The target is the plasmid stabilization system protein from Shewanella.

Target sequence: MSVVKLEYTKTFEDTVNSAISHYSQWNEEIAVIERIEAVIDAFEVSVMQNPLSHSLCQELVELGVTQVRHAIKEDFRILYEVSYVSGEVLITVLLFLSQRQSIQNQLINHCLVYK

Starting antibody Fv, numbered sequentially along each chain: VH: EVQLQQSGPELVQPGASVKISCKTSGYTNFLLVIHWVKQSHGKSLEWIGGIAQQKGLTSYKQSFKDKATLTVDKSSSTAYMELNSLTSEDSAVYYCATILTPYWGQGTLVTVSA VL: DILLTQSPAILSVSPGERVSFSCRASQSVSNYLHWFQQRINGSPRLLIEYASKLASGIPSRFSGSGSGTDFTLTINSVESEDIADYYCQQSLRDVRTFGSGTKLEIK

This is the structural model for those sequences.
């Protein structure tokens, strides 16, 4: 099994913070943070075991972006991509979305950037 | 290989304060909530409060709101709990933990003696 | 605060016996109920999360069941290494609470 490494983008962190702010309107903020922490931890476990265990994000495939995968955990979707460098596997985590959010609108709001 | 490493045992006088540290290593998630738990000798576990590392937000059990202060230094990945106005009732082992992501520190013994 | 009542306070069993631990909540916690083991001089160790999910690295002889207000931890065949205190804990509310614990002894 190749060495697997994780990297979180600034955009991912911004979208996580946006989700925290959104759900904290109806819930205590510590509880929201801990719930999202658990979602991210479950994601890390799954992709560290198998980076390709989640399907391609079909919404992005339709836009010509064919390397982005999405993991669905509870009510959330985590977008990431897998790259291969010198026998190592790099997972780059791109976006954190609720399942109610439009991927296209989120790409517009956070600018589709290579990071 | 996530580890929560706590500071060593404390022997303190009544009325003093103590500050316990909890250093996190091997943790990759940028979100982290550190919980603090008290266990007096021969007694059950008692939740004190929690702190979210990212924003420094805290939540406390009501009985500990005037006793404990939780802080975090994100740059050193270290959470702190300060206990003030110590009495013999504060003598206990104190744990830091991530409870839902099941990492626990080794515990810090605080002994308050006259 | 949600009160968690564990019973009995002490369980004494022989090696190989099946044993069950009870935890009752003062109000529904849905499945936000977790079980921890604490051996003498050790830190708590997660056994079961969300009522019934076995935590990573925990032997299959441990299992959990229940929802709402009544929860059970079961050890199918007790081994000597299972001598410990067992606690339930709820995470439905930000203010977390633990049960008073059940001590497991070997006869």
């Amino acid at each position: 099994m190749s060495v697997v490494k994780l990297e979180y983008t600034k955009t991912f962190e911004d979208t996580v913070n946006s989700a925290i702010s959104h759900y904290s309107q109806w819930n205590e903020e510590i509880a929201v943070i801990e719930r999202i922490e658990a979602v991210i931890d479950a994601f890390e476990v799954s992709v560290m075991q198998n980076p390709l265990s989640h399907s391609l994000c079909q919404e992005l495939v339709e836009l010509g972006v064919t390397q982005v995968r999405h993991a669905i955990k509870e009510d959330f979707r985590i977008l990431y991509e897998v790259s291969y460098v010198s026998g190592e596997v790099l997972i780059t985590v791109l976006l954190f979305l609720s399942q109610r959010q439009s991927i296209q609108n989120q790409l517009i709001n956070h600018c589709l950037v290579y990071k | 290989e996530v580890q929560l490493q706590q500071s060593g045992p404390e022997l303190v006088q009544p009325g003093a304060s103590v500050k316990i540290s909890c250093k996190t290593s091997g943790y990759t998630n940028f979100l982290l909530v550190i919980h603090w738990v008290k266990q007096s000798h021969g007694k059950s576990l008692e939740w004190i409060g929690g702190i979210a590392q990212q924003k420094g937000l805290t939540s406390y059990k009501q009985s500990f709101k005037d006793k404990a202060t939780l802080t975090v230094d994100k740059s050193s990945s270290t959470a702190y709990m300060e206990l003030n106005s110590l009495t013999s009732e504060d003598s206990a082992v104190y744990y830091c933990a991530t409870i839902l992501t099941p990492y626990w520190g080794q515990g810090t013994l605080v002994t308050v003696s006259a | 605060d949600i009160l968690l009542t564990q019973s009995p306070a002490i369980l004494s069993v022989s090696p190989g016996e099946r044993v069950s631990f009870s935890c009752r909540a003062s109000q529904s916690v849905s499945n936000y109920l977790h079980w921890f083991q604490q051996r003498i001089n050790g830190s708590p160790r997660l056994l079961i999360e969300y009522a019934s999910k076995l935590a990573s690295g925990i032997p299959s002889r441990f299992s959990g069941s229940g929802s709402g207000t009544d929860f059970t931890l079961t050890i199918n065949s007790v081994e000597s290494e299972d001598i410990a205190d067992y606690y339930c804990q709820q995470s439905l509310r930000d203010v977390r609470t633990f049960g008073s614990g059940t001590k497991l002894e070997i006869k």

All structures are computed, and each change in binding reflects how a structure prediction model scores the variant's interface, not a measurement.

## Variant 1: heavy N29K and L57E

With heavy N29K in CDR-H1 and L57E in CDR-H2, computed binding goes down. Heavy N29 hydrogen-bonds to target D41 and the backbone of E37 and rests against I40, whereas lysine engages only D41, through a salt bridge. Heavy E57 puts a negative charge beside target E29, which loses its salt bridge to heavy K55. Either change could be responsible, and the starting design remains the incumbent.

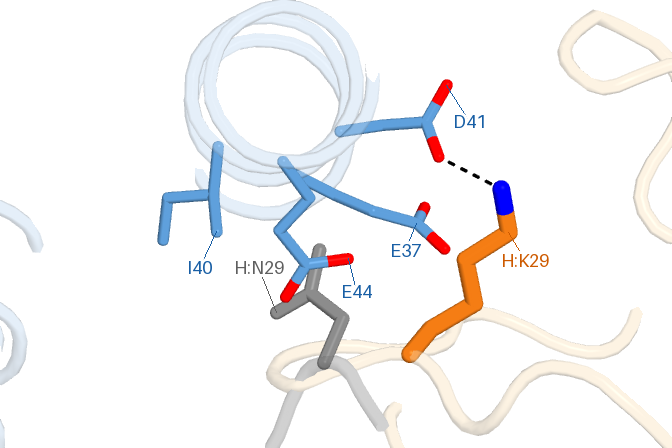
Heavy N29K near target E37, I40, D41 and E44, with the old side chain gray, the new one orange and target residues blue. Only one of the repeated predictions is pictured each time, with dashes for its possible hydrogen bonds; some don't hold up in repeat predictions, and the text doesn't count them.

## Variant 2: heavy I99V

Heavy I99V, in CDR-H3, leaves computed binding essentially unchanged. Isoleucine makes no consistent target contact, and the shorter valine only grazes target E34. Elsewhere, heavy S59 meets target I30 while light D94 loses a hydrogen bond to the backbone of target A31. The incumbent stays.

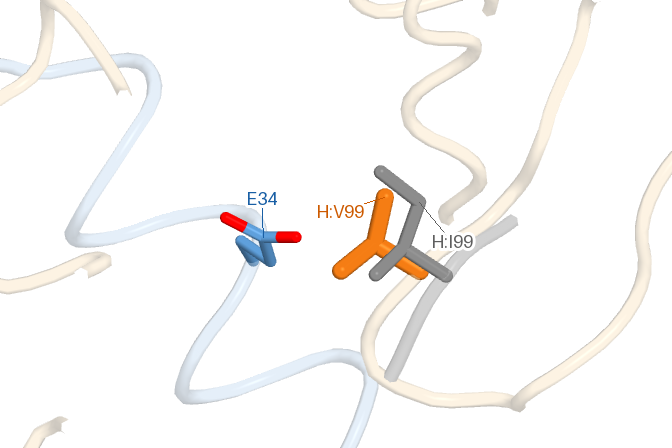
Heavy I99V beside target E34.

## Variant 3: heavy T28R

The predicted effect of heavy T28R, in CDR-H1, is negative. Threonine hydrogen-bonds to target E44. Arginine forms salt bridges with D41 and E44, but also reaches I40 and the backbone of E37, while heavy N29 loses its hold on E37, I40 and D41. The long side chain appears to displace a well-placed neighbor, so matching the target's charge is not enough. The substitution is dropped.

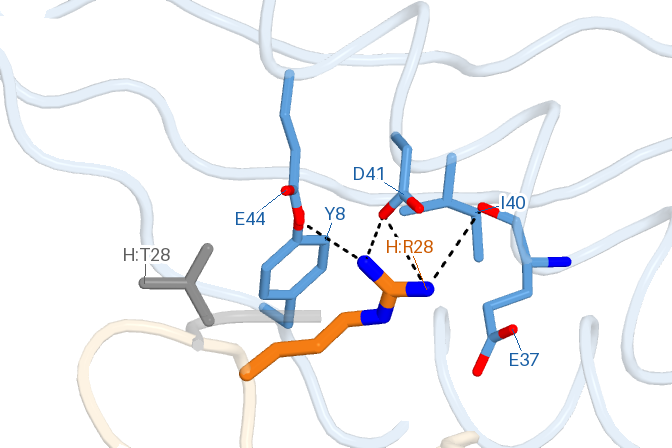
Heavy T28R with target E37, I40, D41 and E44.

## Variant 4: heavy V33I and L100M

Combining heavy V33I in CDR-H1 with L100M in CDR-H3 gives a variant that is inferior by the score. Heavy I33 keeps valine's contacts with target I33, E34 and E37 but loses target I30. Heavy L100 lies against target E34, whereas methionine finds no lasting partner. Both losses suggest a looser fit against this helix, and neither substitution is kept.

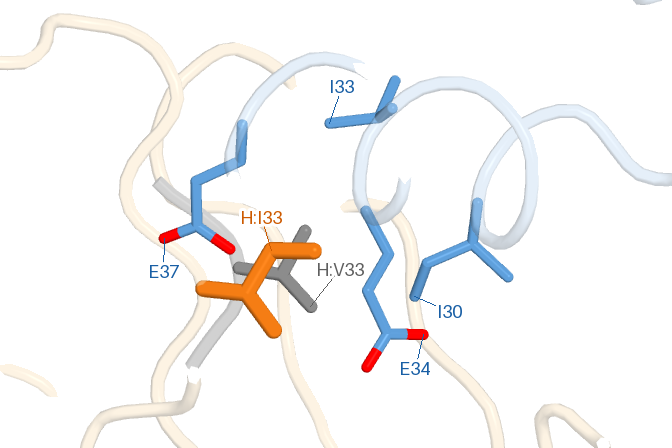
Heavy V33I among target I30, I33, E34 and E37.

## Variant 5: heavy L32F and L100Q

Heavy L32F in CDR-H1, together with L100Q, is expected to reduce affinity. Heavy position 32 only brushes target E37 with either side chain. Glutamine gives up leucine's packing on target E34 for glancing contact with E34 and R35, and the backbone of heavy V33 loses its hydrogen bond to E37. The pair may unsettle the loops over this helix. The incumbent stands.

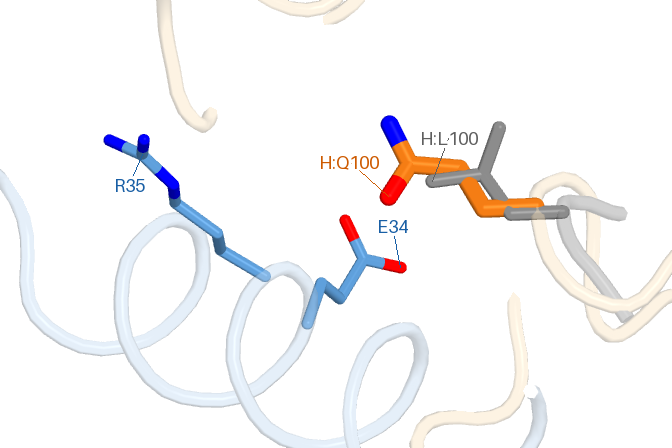
Heavy L100Q near target E34 and R35.

## Variant 6: heavy V33T and I99V

Computed binding goes up with heavy V33T and I99V. Threonine resembles valine in shape but carries a hydroxyl. It gives up packing on target I30 and I33, keeps E34 and the backbone hydrogen bond to E37, and adds a side-chain hydrogen bond to E37. Heavy V99 now rests against E34 and E37. Since I99V alone is neutral, threonine probably drives the gain, though it may need the valine nearby. This variant becomes the incumbent.

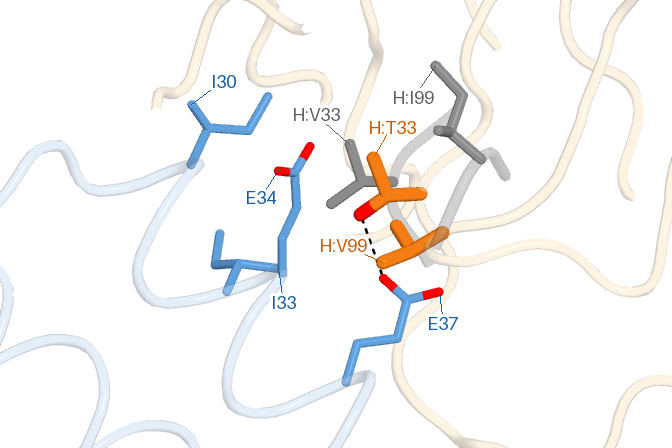
Heavy V33T and I99V with target I30, I33, E34 and E37.

## Variant 7: heavy L31V and L57M

Heavy L31V in CDR-H1, paired with L57M, has a strongly negative predicted effect. In the incumbent, heavy L31 nestles against target V16, I36 and E37, and heavy L57 lies on E29. The variant cannot be placed reliably on the target, so its contacts are unknown. Valine may be too short for the largely hydrophobic patch, but methionine could also contribute. Both are discarded.

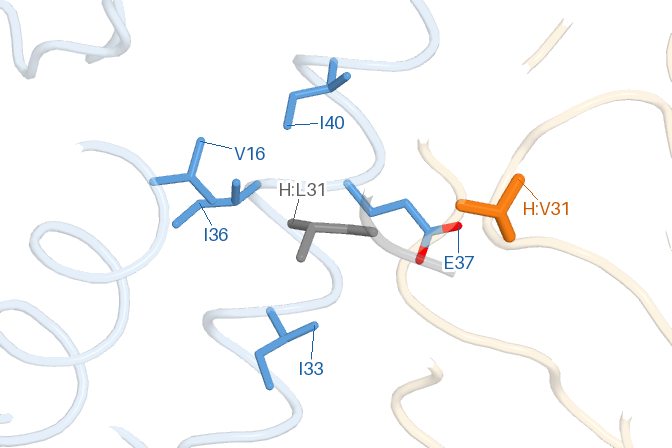
Heavy L31V with target V16, I33, I36, E37 and I40.

## Variant 8: heavy L32A and T33N

With heavy L32A and T33N, computed binding falls sharply. Alanine, like leucine, scarcely meets target E37, and asparagine preserves threonine's hydrogen bonds to it. Heavy V99 loses contact with target E34, and light D94 comes near that like-charged residue. These shifts hardly explain so large a drop; heavy L32 or T33 may help hold CDR-H1 in shape. The incumbent is retained.

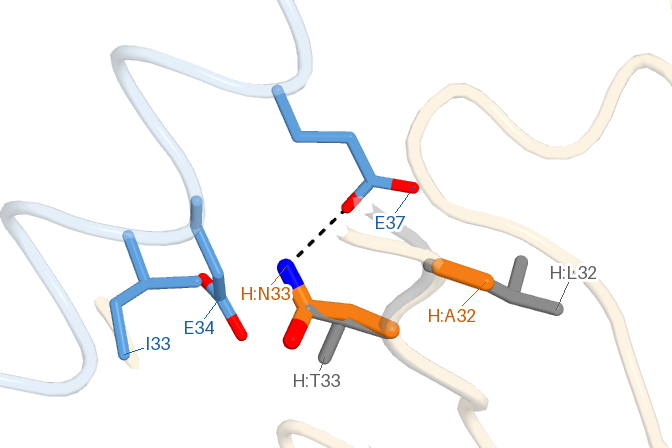
Heavy L32A and T33N near target I33, E34 and E37.

## Variant 9: heavy F30W and L57H

The variant carrying heavy F30W in CDR-H1 and L57H is far inferior by the score. Phenylalanine contacts target E13 and V16, and tryptophan extends this to Y8, F12 and I40. Histidine adds a hydrogen bond to target E29, while heavy V99 loses E37. The mostly richer contacts do not account for the result, although the bulky indole may fit poorly. Neither substitution is carried forward.

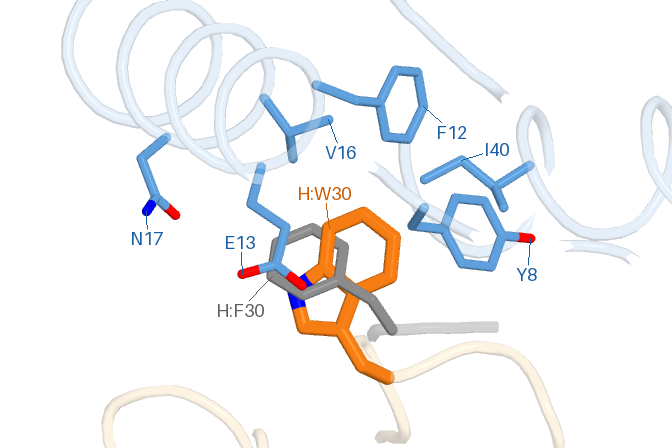
Heavy F30W among target Y8, F12, E13, V16 and I40.

## Variant 10: heavy L31M and light R96F

Heavy L31M with light R96F, in CDR-L3, is expected to reduce affinity greatly. Methionine keeps target V16 and E37 but trades I36 for I20, I33 and I40. Phenylalanine replaces arginine's salt bridge to target E34 with packing alone. Depriving that carboxylate of a polar partner is plausibly costly, as is losing leucine's branched shape, and the two effects cannot be separated. The incumbent holds.

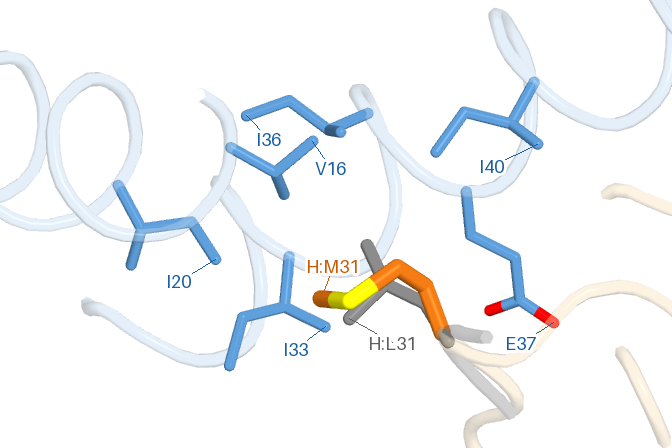
Heavy L31M among target V16, I20, I33, I36, E37 and I40.

## Variant 11: heavy F30I

For heavy F30I, the predicted effect is positive. Isoleucine keeps phenylalanine's contacts with target E13 and V16 and adds Y8, on a strand, and F12, in the helix. Tryptophan reaches these residues too, so the advantage probably lies in how a compact, branched side chain fits the patch. This variant is the new incumbent.

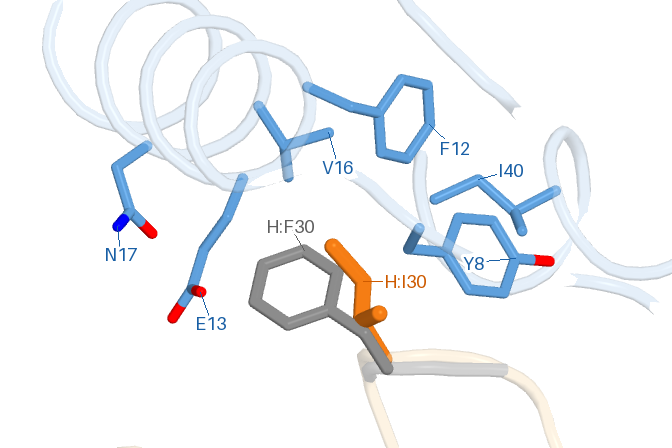
Heavy F30I among target Y8, F12, E13 and V16.

## Variant 12: heavy Y27L and light R96Y

Computed binding goes down when heavy Y27L, in CDR-H1, accompanies light R96Y. Heavy Y27 hydrogen-bonds to target E37 and D41; leucine has no hydroxyl and makes no sustained contact. Light Y96 offers target E34 a hydrogen bond in place of the salt bridge. The lost heavy-chain bonds are a plausible cause, though the ring at light 96 may also matter. Both substitutions are set aside.

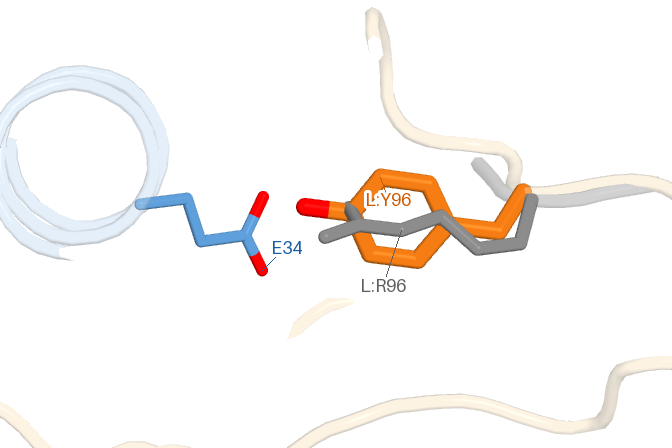
Light R96Y beside target E34, with the old binder superimposed on the new pose.

## Variant 13: heavy Q53E and light S91N

Heavy Q53E in CDR-H2 and light S91N in CDR-L3 produce a variant that is superior by the score. Neither position makes steady contact with the target before or after, so the contacts offer no explanation. An indirect effect on loop shape is possible. Both substitutions enter the incumbent.

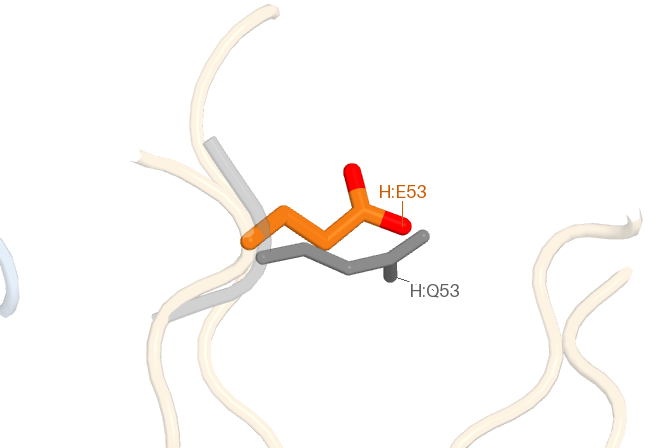
Heavy Q53E, with no target residue close enough to be drawn.

## Variant 14: heavy chain unchanged, light R96Q

The predicted effect of light R96Q is neutral. Glutamine exchanges the salt bridge with target E34 for a hydrogen bond, and light Y50 picks up contact with target E74 in a loop. A flexible, uncharged donor thus seems able to stand in for arginine. The incumbent keeps light R96.

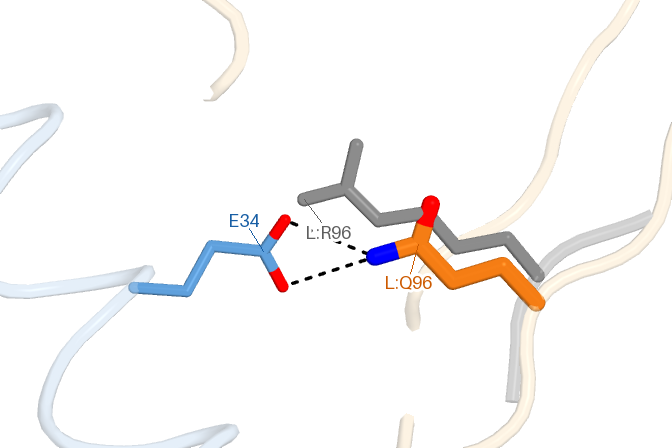
Light R96Q beside target E34.

## Variant 15: heavy P102K and light R96Q

Heavy P102K in CDR-H3, combined with light R96Q, leaves computed binding about level. Glutamine again hydrogen-bonds to target E34. Proline has no stable target contact, whereas lysine forms a salt bridge with target D41, but heavy N29 loses its hydrogen bond to that residue. One partner apparently replaces another without net benefit, and the incumbent is unchanged.

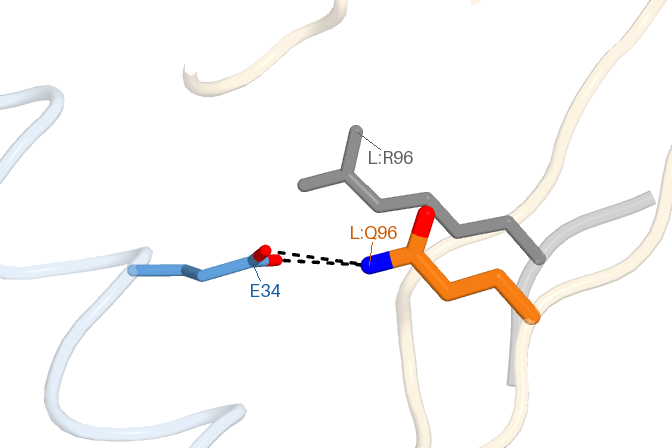
Light R96Q and target E34, in the variant that also carries heavy P102K.

## The resulting design

The best design is variant 13, carrying heavy F30I, V33T, Q53E and I99V and light S91N. Its predicted binding is far better than that of the start, and its interface is modelled with confidence.

Final sequence: VH: EVQLQQSGPELVQPGASVKISCKTSGYTNILLTIHWVKQSHGKSLEWIGGIAEQKGLTSYKQSFKDKATLTVDKSSSTAYMELNSLTSEDSAVYYCATVLTPYWGQGTLVTVSA VL: DILLTQSPAILSVSPGERVSFSCRASQSVSNYLHWFQQRINGSPRLLIEYASKLASGIPSRFSGSGSGTDFTLTINSVESEDIADYYCQQNLRDVRTFGSGTKLEIK

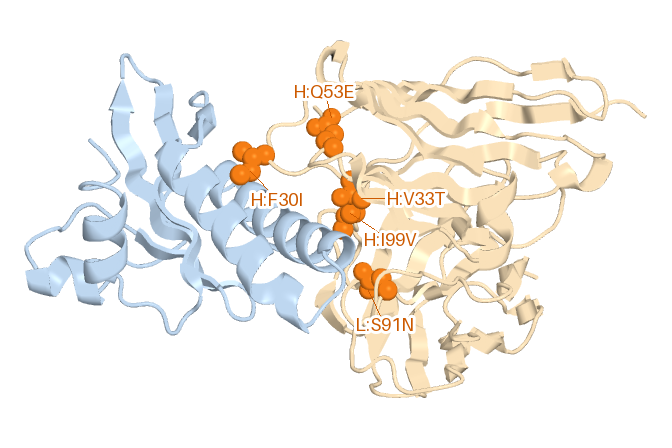
The final complex, with the target pale blue, the binder pale orange and side chains that differ from the start as orange spheres.

## What the target asks of a binder

The predictions favor an interface led by CDR-H1. Branched aliphatic side chains, heavy I30 and L31, cover the largely hydrophobic patch of target Y8, F12, V16, I20 and I36. Hydrogen-bonding side chains, heavy Y27, T28, N29 and T33, meet the acidic helix face of target E37, D41 and E44, with heavy V99 packed alongside.

Target E34 is served by polar donors: heavy H35 and either arginine or glutamine at light 96. Heavy K55 pairs with target E29. Heavy E53 and light N91 are favored together, for reasons that remain unclear.

The predictions discourage arginine at heavy 28, and adding positive charge near target D41 brings no gain in any variant where it displaces bonds from heavy N29. Less certainly, because the evidence comes from paired substitutions, they argue against tryptophan at heavy 30, aromatic rings at light 96, an acid facing target E29, and replacing heavy Y27 or the leucines at heavy 31, 32, 57 and 100.